# Designing a minibinder against BolA

The helix-and-strand surface of BolA, a cell division protein from Gammaproteobacteria, posed a problem of mixed chemistry: a binder had to cover nonpolar side chains without stranding nearby charges away from water.

Target sequence: MTEERIKMIKHDLSCLEPSKIDIEDEGHLHVGHAGAKSGGHFKLYIVSKFFDNMSVINRHKLIYKTLDKLMKTEIHALSITAKSPNEL

Starting minibinder, 69 residues: GGEGESELQRKFRILVRAIERAAEEEGLDVDDDEEAEEYADIVMYHHEFDDEEAAEAIIREARRRKRAR

Modelled complex:
């Protein structure tokens, strides 16, 4: 359940060729009945050189766009930290 | 369901904290109207908030919390 959703997120983000990717389920709240699935609040930490020369806003835009389908079905809320390797 | 403290208020608090975290960890400037508004629109859109009044309230609350620190 949670592990399968994390696999899906990592799979879709592979196009950004991340050098590091870490995903945590921050709140496995099962109380959302109206269209929400069990769990689904994820914290994403991702490092990619594709984020070089990108603003924070454009990095988050790209990630949300890449995950657009999952945001509608598997991800109820997503918190993003997106860094370039030069910012570590 | 519930009275008063709705799911909307809970999501509001989650989005305010998301903005605070982006400011603290990635340098988002909540005091820059253009940057704050653009980011709030993005997170609200992808979390299925369709209320433009909420964007202003989220930014205002994030600024208020920054000043209180």
């Amino acid at each position: 359940m949670t592990e399968e959703r994390i696999k899906m997120i990592k799979h879709d983000l592979s196009c950004l060729e991340p050098s590091k990717i870490d995903i945590e389920d921050e709140g496995h709240l099962h109380v959302g009945h109206a269209g929400a699935k069990s769990g689904g609040h994820f914290k994403l930490y991702i490092v990619s050189k594709f984020f070089d020369n990108m603003s924070v806003i454009n990095r988050h835009k790209l990630i949300y766009k890449t995950l657009d389908k999952l945001m509608k079905t598997e991800i109820h809320a997503l918190s993003i930290t997106a860094k370039s390797p030069n910012e570590l | 369901g519930g009275e008063g403290e709705s799911e909307l208020q809970r999501k509001f608090r989650i989005l305010v904290r998301a903005i605070e975290r982006a400011a603290e960890e990635e340098g988002l400037d909540v005091d820059d109207d253009e940057e704050a508004e653009e980011y709030a629109d993005i997170v609200m859109y992808h979390h299925e908030f369709d209320d433009e009044e909420a964007a202003e309230a989220i930014i205002r609350e994030a600024r208020r919390r920054k000043r209180a620190r």

All structures and binding outcomes here were computed, and none was measured experimentally. Each candidate was made from, and compared with, the incumbent, meaning the best design so far.

## Candidate 1

Benchmarked against the starting design, the variant with lysine 11 to tyrosine and isoleucine 42 to methionine ranked lower for predicted binding. Neither design was placed reliably on BolA, so contacts offered no explanation.

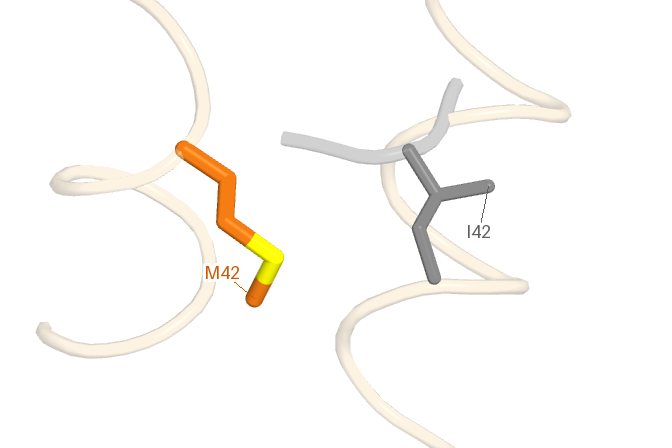
Isoleucine 42 to methionine, old binder overlaid on the new pose (old side chain gray, new orange; target residues, blue elsewhere, too distant to draw). In every panel, a dashed line is a polar contact in that particular model; some don't hold up in repeat predictions, and the text doesn't count them.

## Candidate 2

Lysine 11 to glutamate with tyrosine 39 to serine made for a worse predicted binder. The binding geometry remained uncertain, and the charge reversal could not be separated from the ring loss.

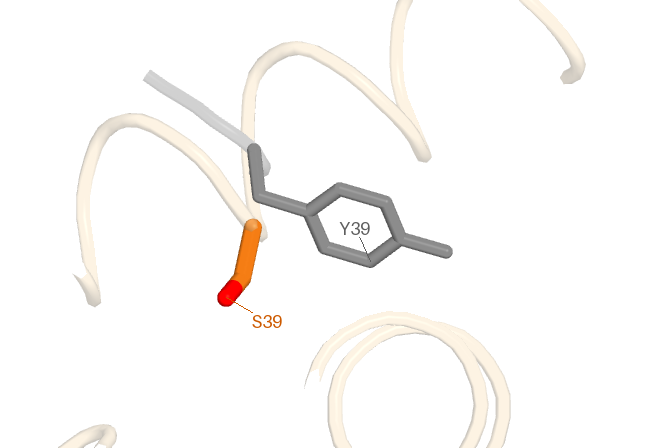
Tyrosine 39 to serine, old binder overlaid on the new pose, with no target residue nearby.

## Candidate 3

For glutamate 26 to tyrosine with isoleucine 42 to lysine, the computed binding verdict was unfavorable. Both mutations made the binder less negative, but no dependable complex showed whether that mattered.

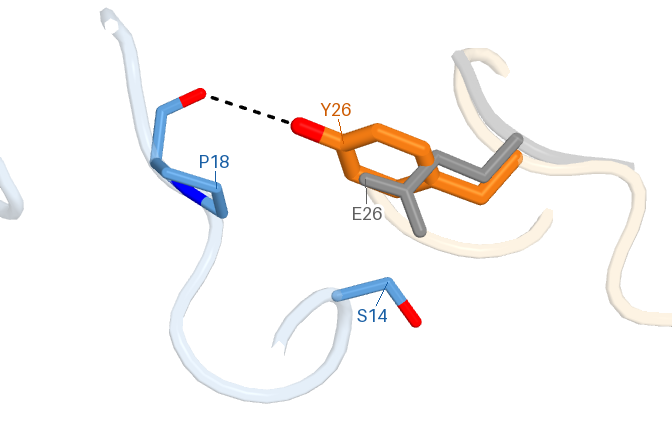
Glutamate 26 to tyrosine near target Ser14 and Pro18, old binder overlaid on the new pose.

## Candidate 4

The predicted effect of glutamate 25 to aspartate with leucine 28 to phenylalanine on binding was negative. A first-helix acid shortened and a loop residue grew, but their contacts were unresolved.

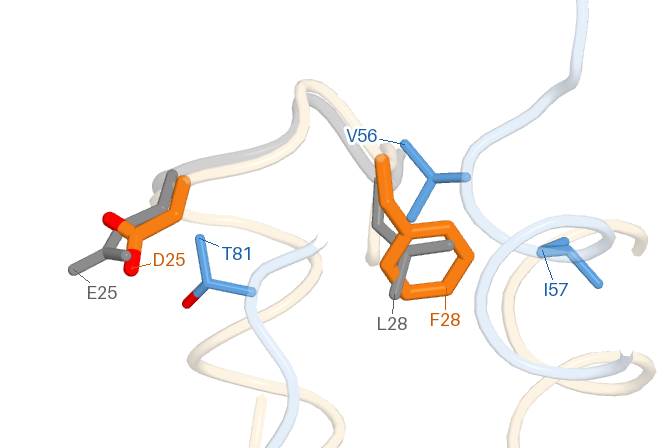
Glutamate 25 to aspartate and leucine 28 to phenylalanine, with target Val56, Ile57 and Thr81.

## Candidate 5

Histidine 46 to valine ranked below the incumbent for modelled binding. Valine generally suits helices poorly, although without a trustworthy pose the cause at this second-helix position stayed open.

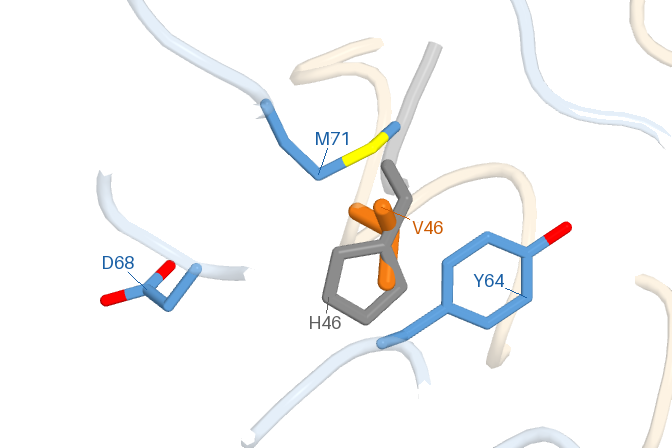
Histidine 46 to valine, with target Tyr64, Asp68 and Met71.

## Candidate 6

Isoleucine 42 to glutamine with histidine 46 to methionine gave a worse predicted binder. Placement was again too uncertain to interpret, and the starting design remained the incumbent.

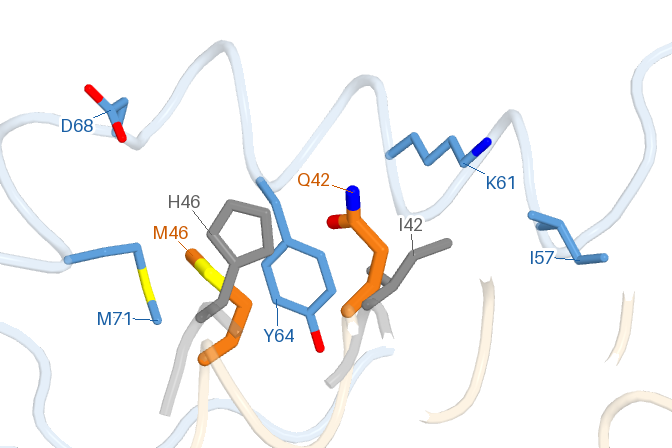
Isoleucine 42 to glutamine and histidine 46 to methionine, with target Lys61, Tyr64 and Asp68.

## Candidate 7

For arginine 10 to glutamate, the predicted binding verdict was favorable. The binder now adopted a credible pose, in which its first-helix Glu10 only grazed target Gly35 and His41. Such light contact explained little, though the charge reversal may have suited the lysine-rich target. The mutation was carried forward.

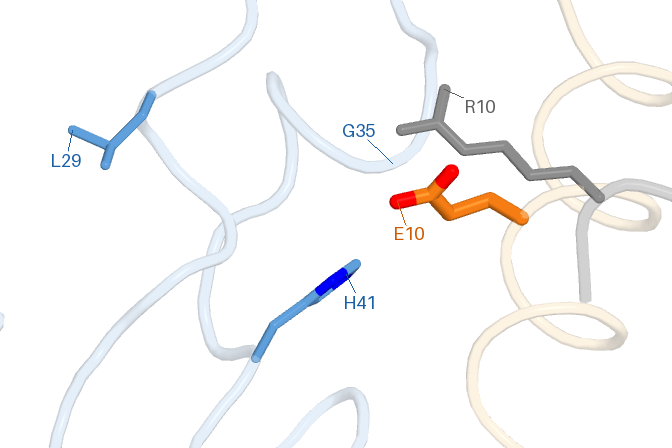
Arginine 10 to glutamate, with target Leu29, Gly35 and His41.

## Candidate 8

The computed effect of valine 43 to alanine on binding was strongly negative. In the binder's second helix, Val43 had rested against target Tyr64; with alanine, the pose became unreliable. A lone methyl group was probably too small to cover the ring.

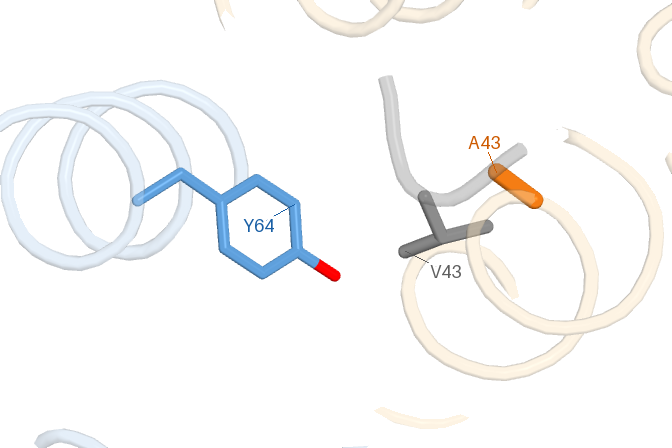
Valine 43 to alanine, with target Tyr64.

## Candidate 9

Against the incumbent, histidine 47 to isoleucine ranked far lower for predicted binding. The second-helix histidine had nestled among target Tyr64, Met71 and Ala77 and hydrogen-bonded to the Leu78 backbone. Isoleucine's side chain could not supply that bond, plausibly explaining why no dependable pose remained.

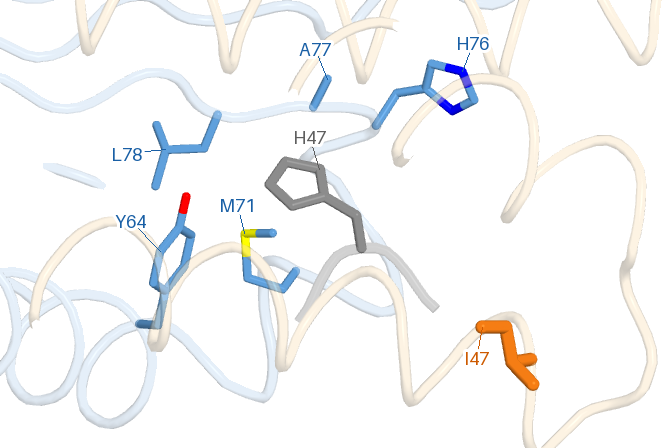
Histidine 47 to isoleucine, overlaid on the earlier pose, with target Tyr64, Met71, Ala77 and Leu78.

## Candidate 10

Serine 6 to tyrosine made for an essentially unchanged binder in the predictions. Neither residue, early in the first helix, touched BolA consistently, and the mutation was not kept.

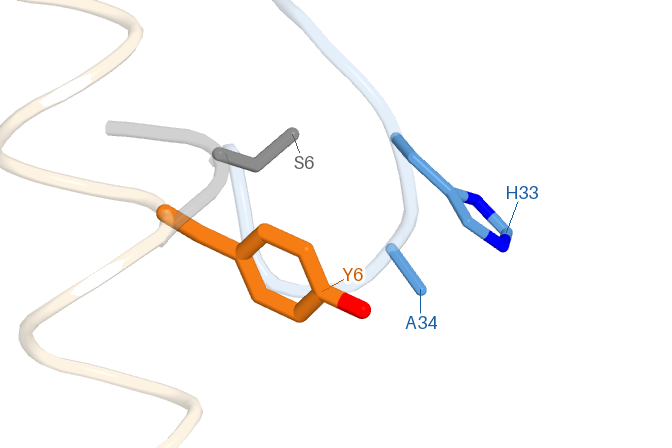
Serine 6 to tyrosine, with target His33 and Ala34.

## Candidate 11

For alanine 18 to isoleucine with isoleucine 42 to valine, the modelled binding verdict was strongly favorable. In the binder's first helix, Ala18 had lacked a lasting contact, whereas Ile18 reached target Leu78 and Ser79. Binder Val42 preserved the packing against target Lys61 and Tyr64, and binder Glu26 gained a salt bridge to target Lys83. New nonpolar coverage of the target strand was a plausible cause, but neither mutation was tested alone. Both were carried forward.

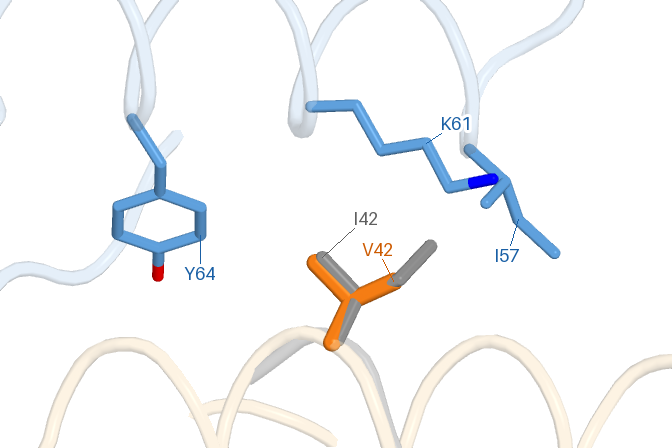
Isoleucine 42 to valine, with target Ile57, Lys61 and Tyr64.

## Candidate 12

The predicted effect of tyrosine 39 to phenylalanine with valine 43 to alanine on binding was negative. Binder Phe39 still met target Ile57 and His60 and added Val56, but lost the hydrogen bond to His60. Binder Ala43 only brushed target Tyr64. Binder Glu26 also parted from target Ala82 and Lys83, and binder Leu28 from target Ile57. Because the alanine had already hurt an earlier incumbent, the hydroxyl's contribution remained unclear.

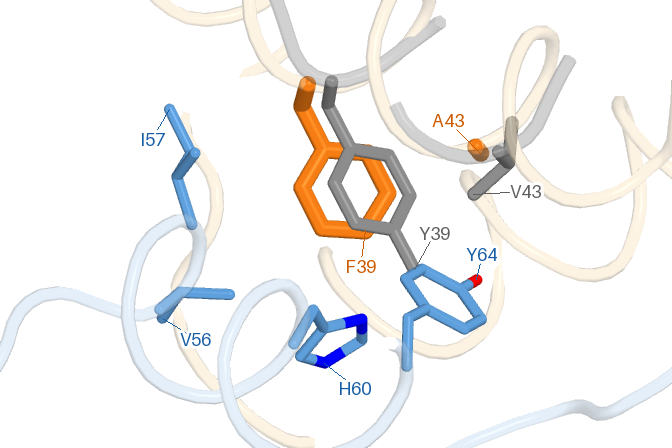
Tyrosine 39 to phenylalanine and valine 43 to alanine, with target Val56, Ile57, His60 and Tyr64.

## Candidate 13

Glutamate 26 to phenylalanine with glutamate 35 to alanine ranked far below the incumbent for computed binding. Binder Glu26 had hydrogen-bonded to target His60 and the Ala82 backbone and paired with Lys83. Phenylalanine occupied much the same patch without those bonds, and binder Ile18, Glu25 and Leu28 also lost contacts. Binder Glu35 had merely skimmed target Ile57, and alanine made no stable contact, so position 26 was the likelier, though unproven, cause.

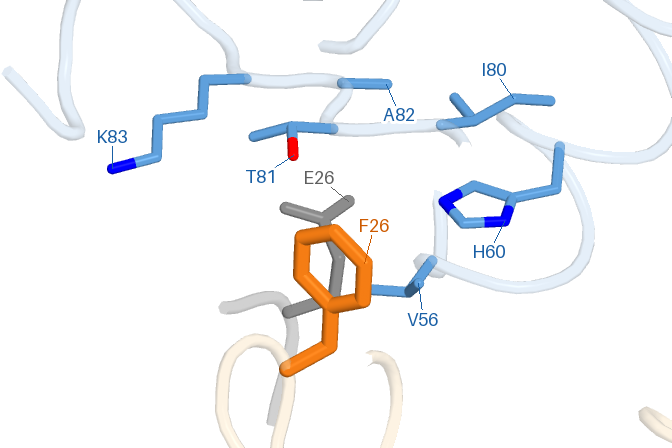
Glutamate 26 to phenylalanine, with target Val56, His60, Ala82 and Lys83.

## Candidate 14

Tyrosine 39 to lysine made for a far worse predicted binder. The second-helix tyrosine had lain against target Ile57 and His60, hydrogen-bonding to the latter. With lysine, the binder could not be placed reliably, suggesting that a flexible cation was a poor substitute for the ring.

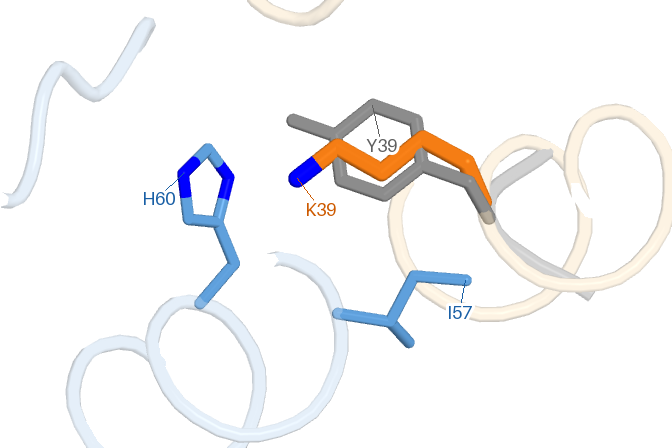
Tyrosine 39 to lysine, overlaid on the earlier pose, with target Ile57 and His60.

## Candidate 15

For arginine 21 to proline, the computed binding verdict was strongly unfavorable. Despite lying against the like-charged target Lys43, the arginine had hydrogen-bonded to target Ser79 and Thr81 and the backbones of Leu44 and Ser79. Proline removed those donors and probably distorted the first helix, and no convincing pose survived.

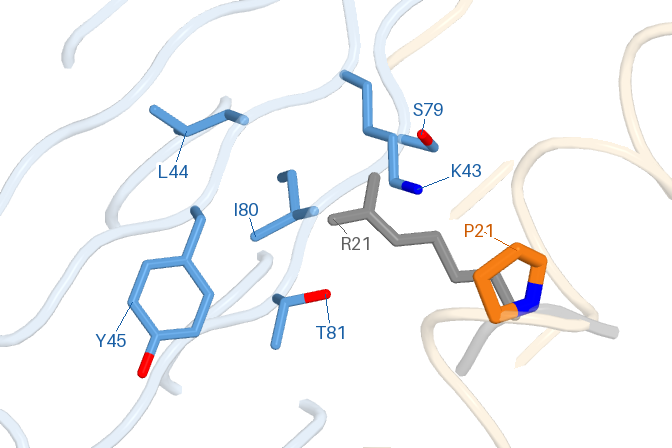
Arginine 21 to proline, overlaid on the earlier pose, with target Lys43, Leu44, Ser79 and Thr81.

## Candidate 16

The modelled effect of histidine 46 to tyrosine with lysine 66 to leucine on binding was positive. Binder His46 had leaned on target Tyr64, while the larger tyrosine also reached Lys65 and Asp68. Binder position 66, in the third helix, stayed off the interface. Broader coverage of the target helix could explain the gain, although an indirect contribution from leucine was not excluded. Both mutations were kept.

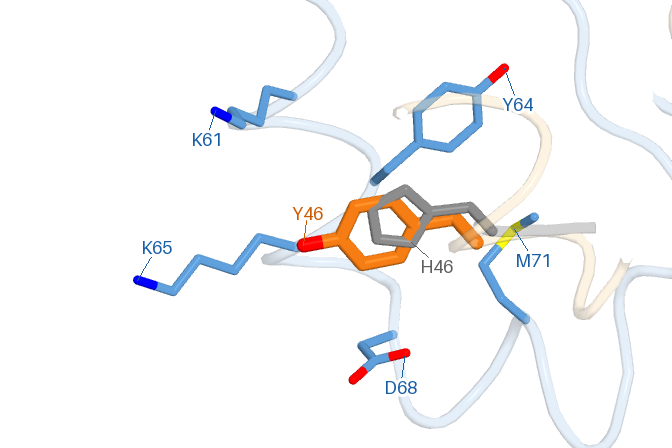
Histidine 46 to tyrosine, with target Tyr64, Lys65 and Asp68.

## Candidate 17

Benchmarked against the incumbent, alanine 57 to arginine ranked lower for predicted binding. Neither residue at this third-helix position engaged BolA steadily, so contacts did not explain the decline.

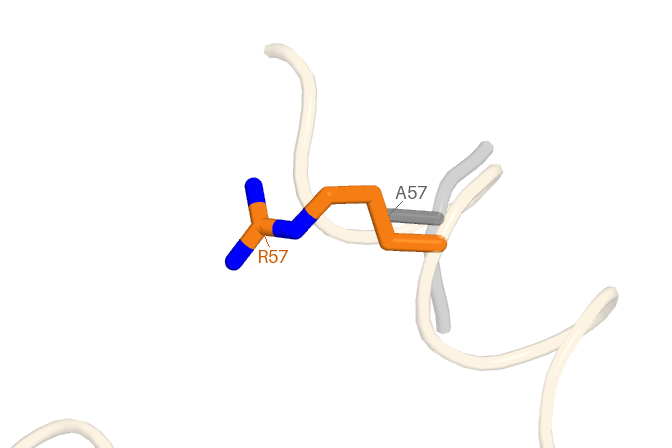
Alanine 57 to arginine, with no target residue close enough to draw.

## Final design and predicted preferences

Candidate 16 was the best overall, ranking far above the start for predicted binding, with a confidently modelled interface. Its new residues were Glu10, Ile18, Val42, Tyr46 and Leu66.

Final sequence: GGEGESELQEKFRILVRIIERAAEEEGLDVDDDEEAEEYADVVMYYHEFDDEEAAEAIIREARRRLRAR

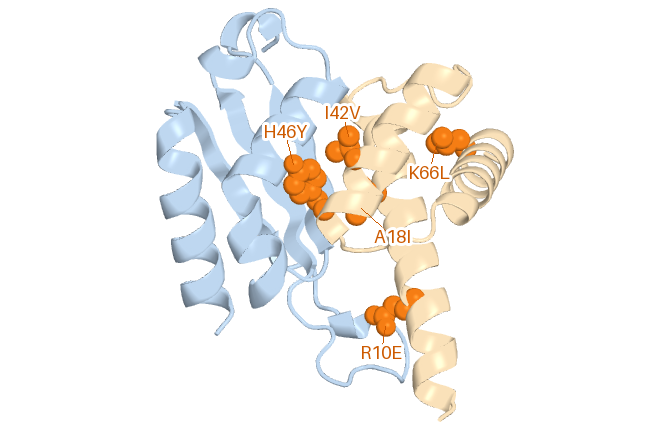
The final complex, with the target pale blue, the binder pale orange and side chains differing from the start as orange spheres.

Along the target's helical face, the predictions favored aromatic and branched nonpolar side chains. Binder Val42, Val43, Tyr46 and His47 gathered around target Tyr64, while binder Leu28 and Tyr39 covered target Ile57. On the strands, they favored nonpolar bulk, with binder Ile14 against target His41 and Ala77, and binder Ile18 against target Leu78.

They also favored polar groups with specific partners. Binder Glu26 bonded to target His60, Ala82 and Lys83, and binder His47 to the target Leu78 backbone. Binder Arg17 and Arg21 paired with the target's own Glu26, and binder Glu25 with target Lys43. At peripheral binder position 10, glutamate was preferred to arginine. Several of these positions were never varied alone, so their individual roles remained inferred.

The changes to avoid in the binder, according to the predictions, were shrinking Val43, replacing Tyr39 with lysine, putting proline at position 21, and trading the hydrogen bonds of His47, and probably Glu26, for nonpolar bulk.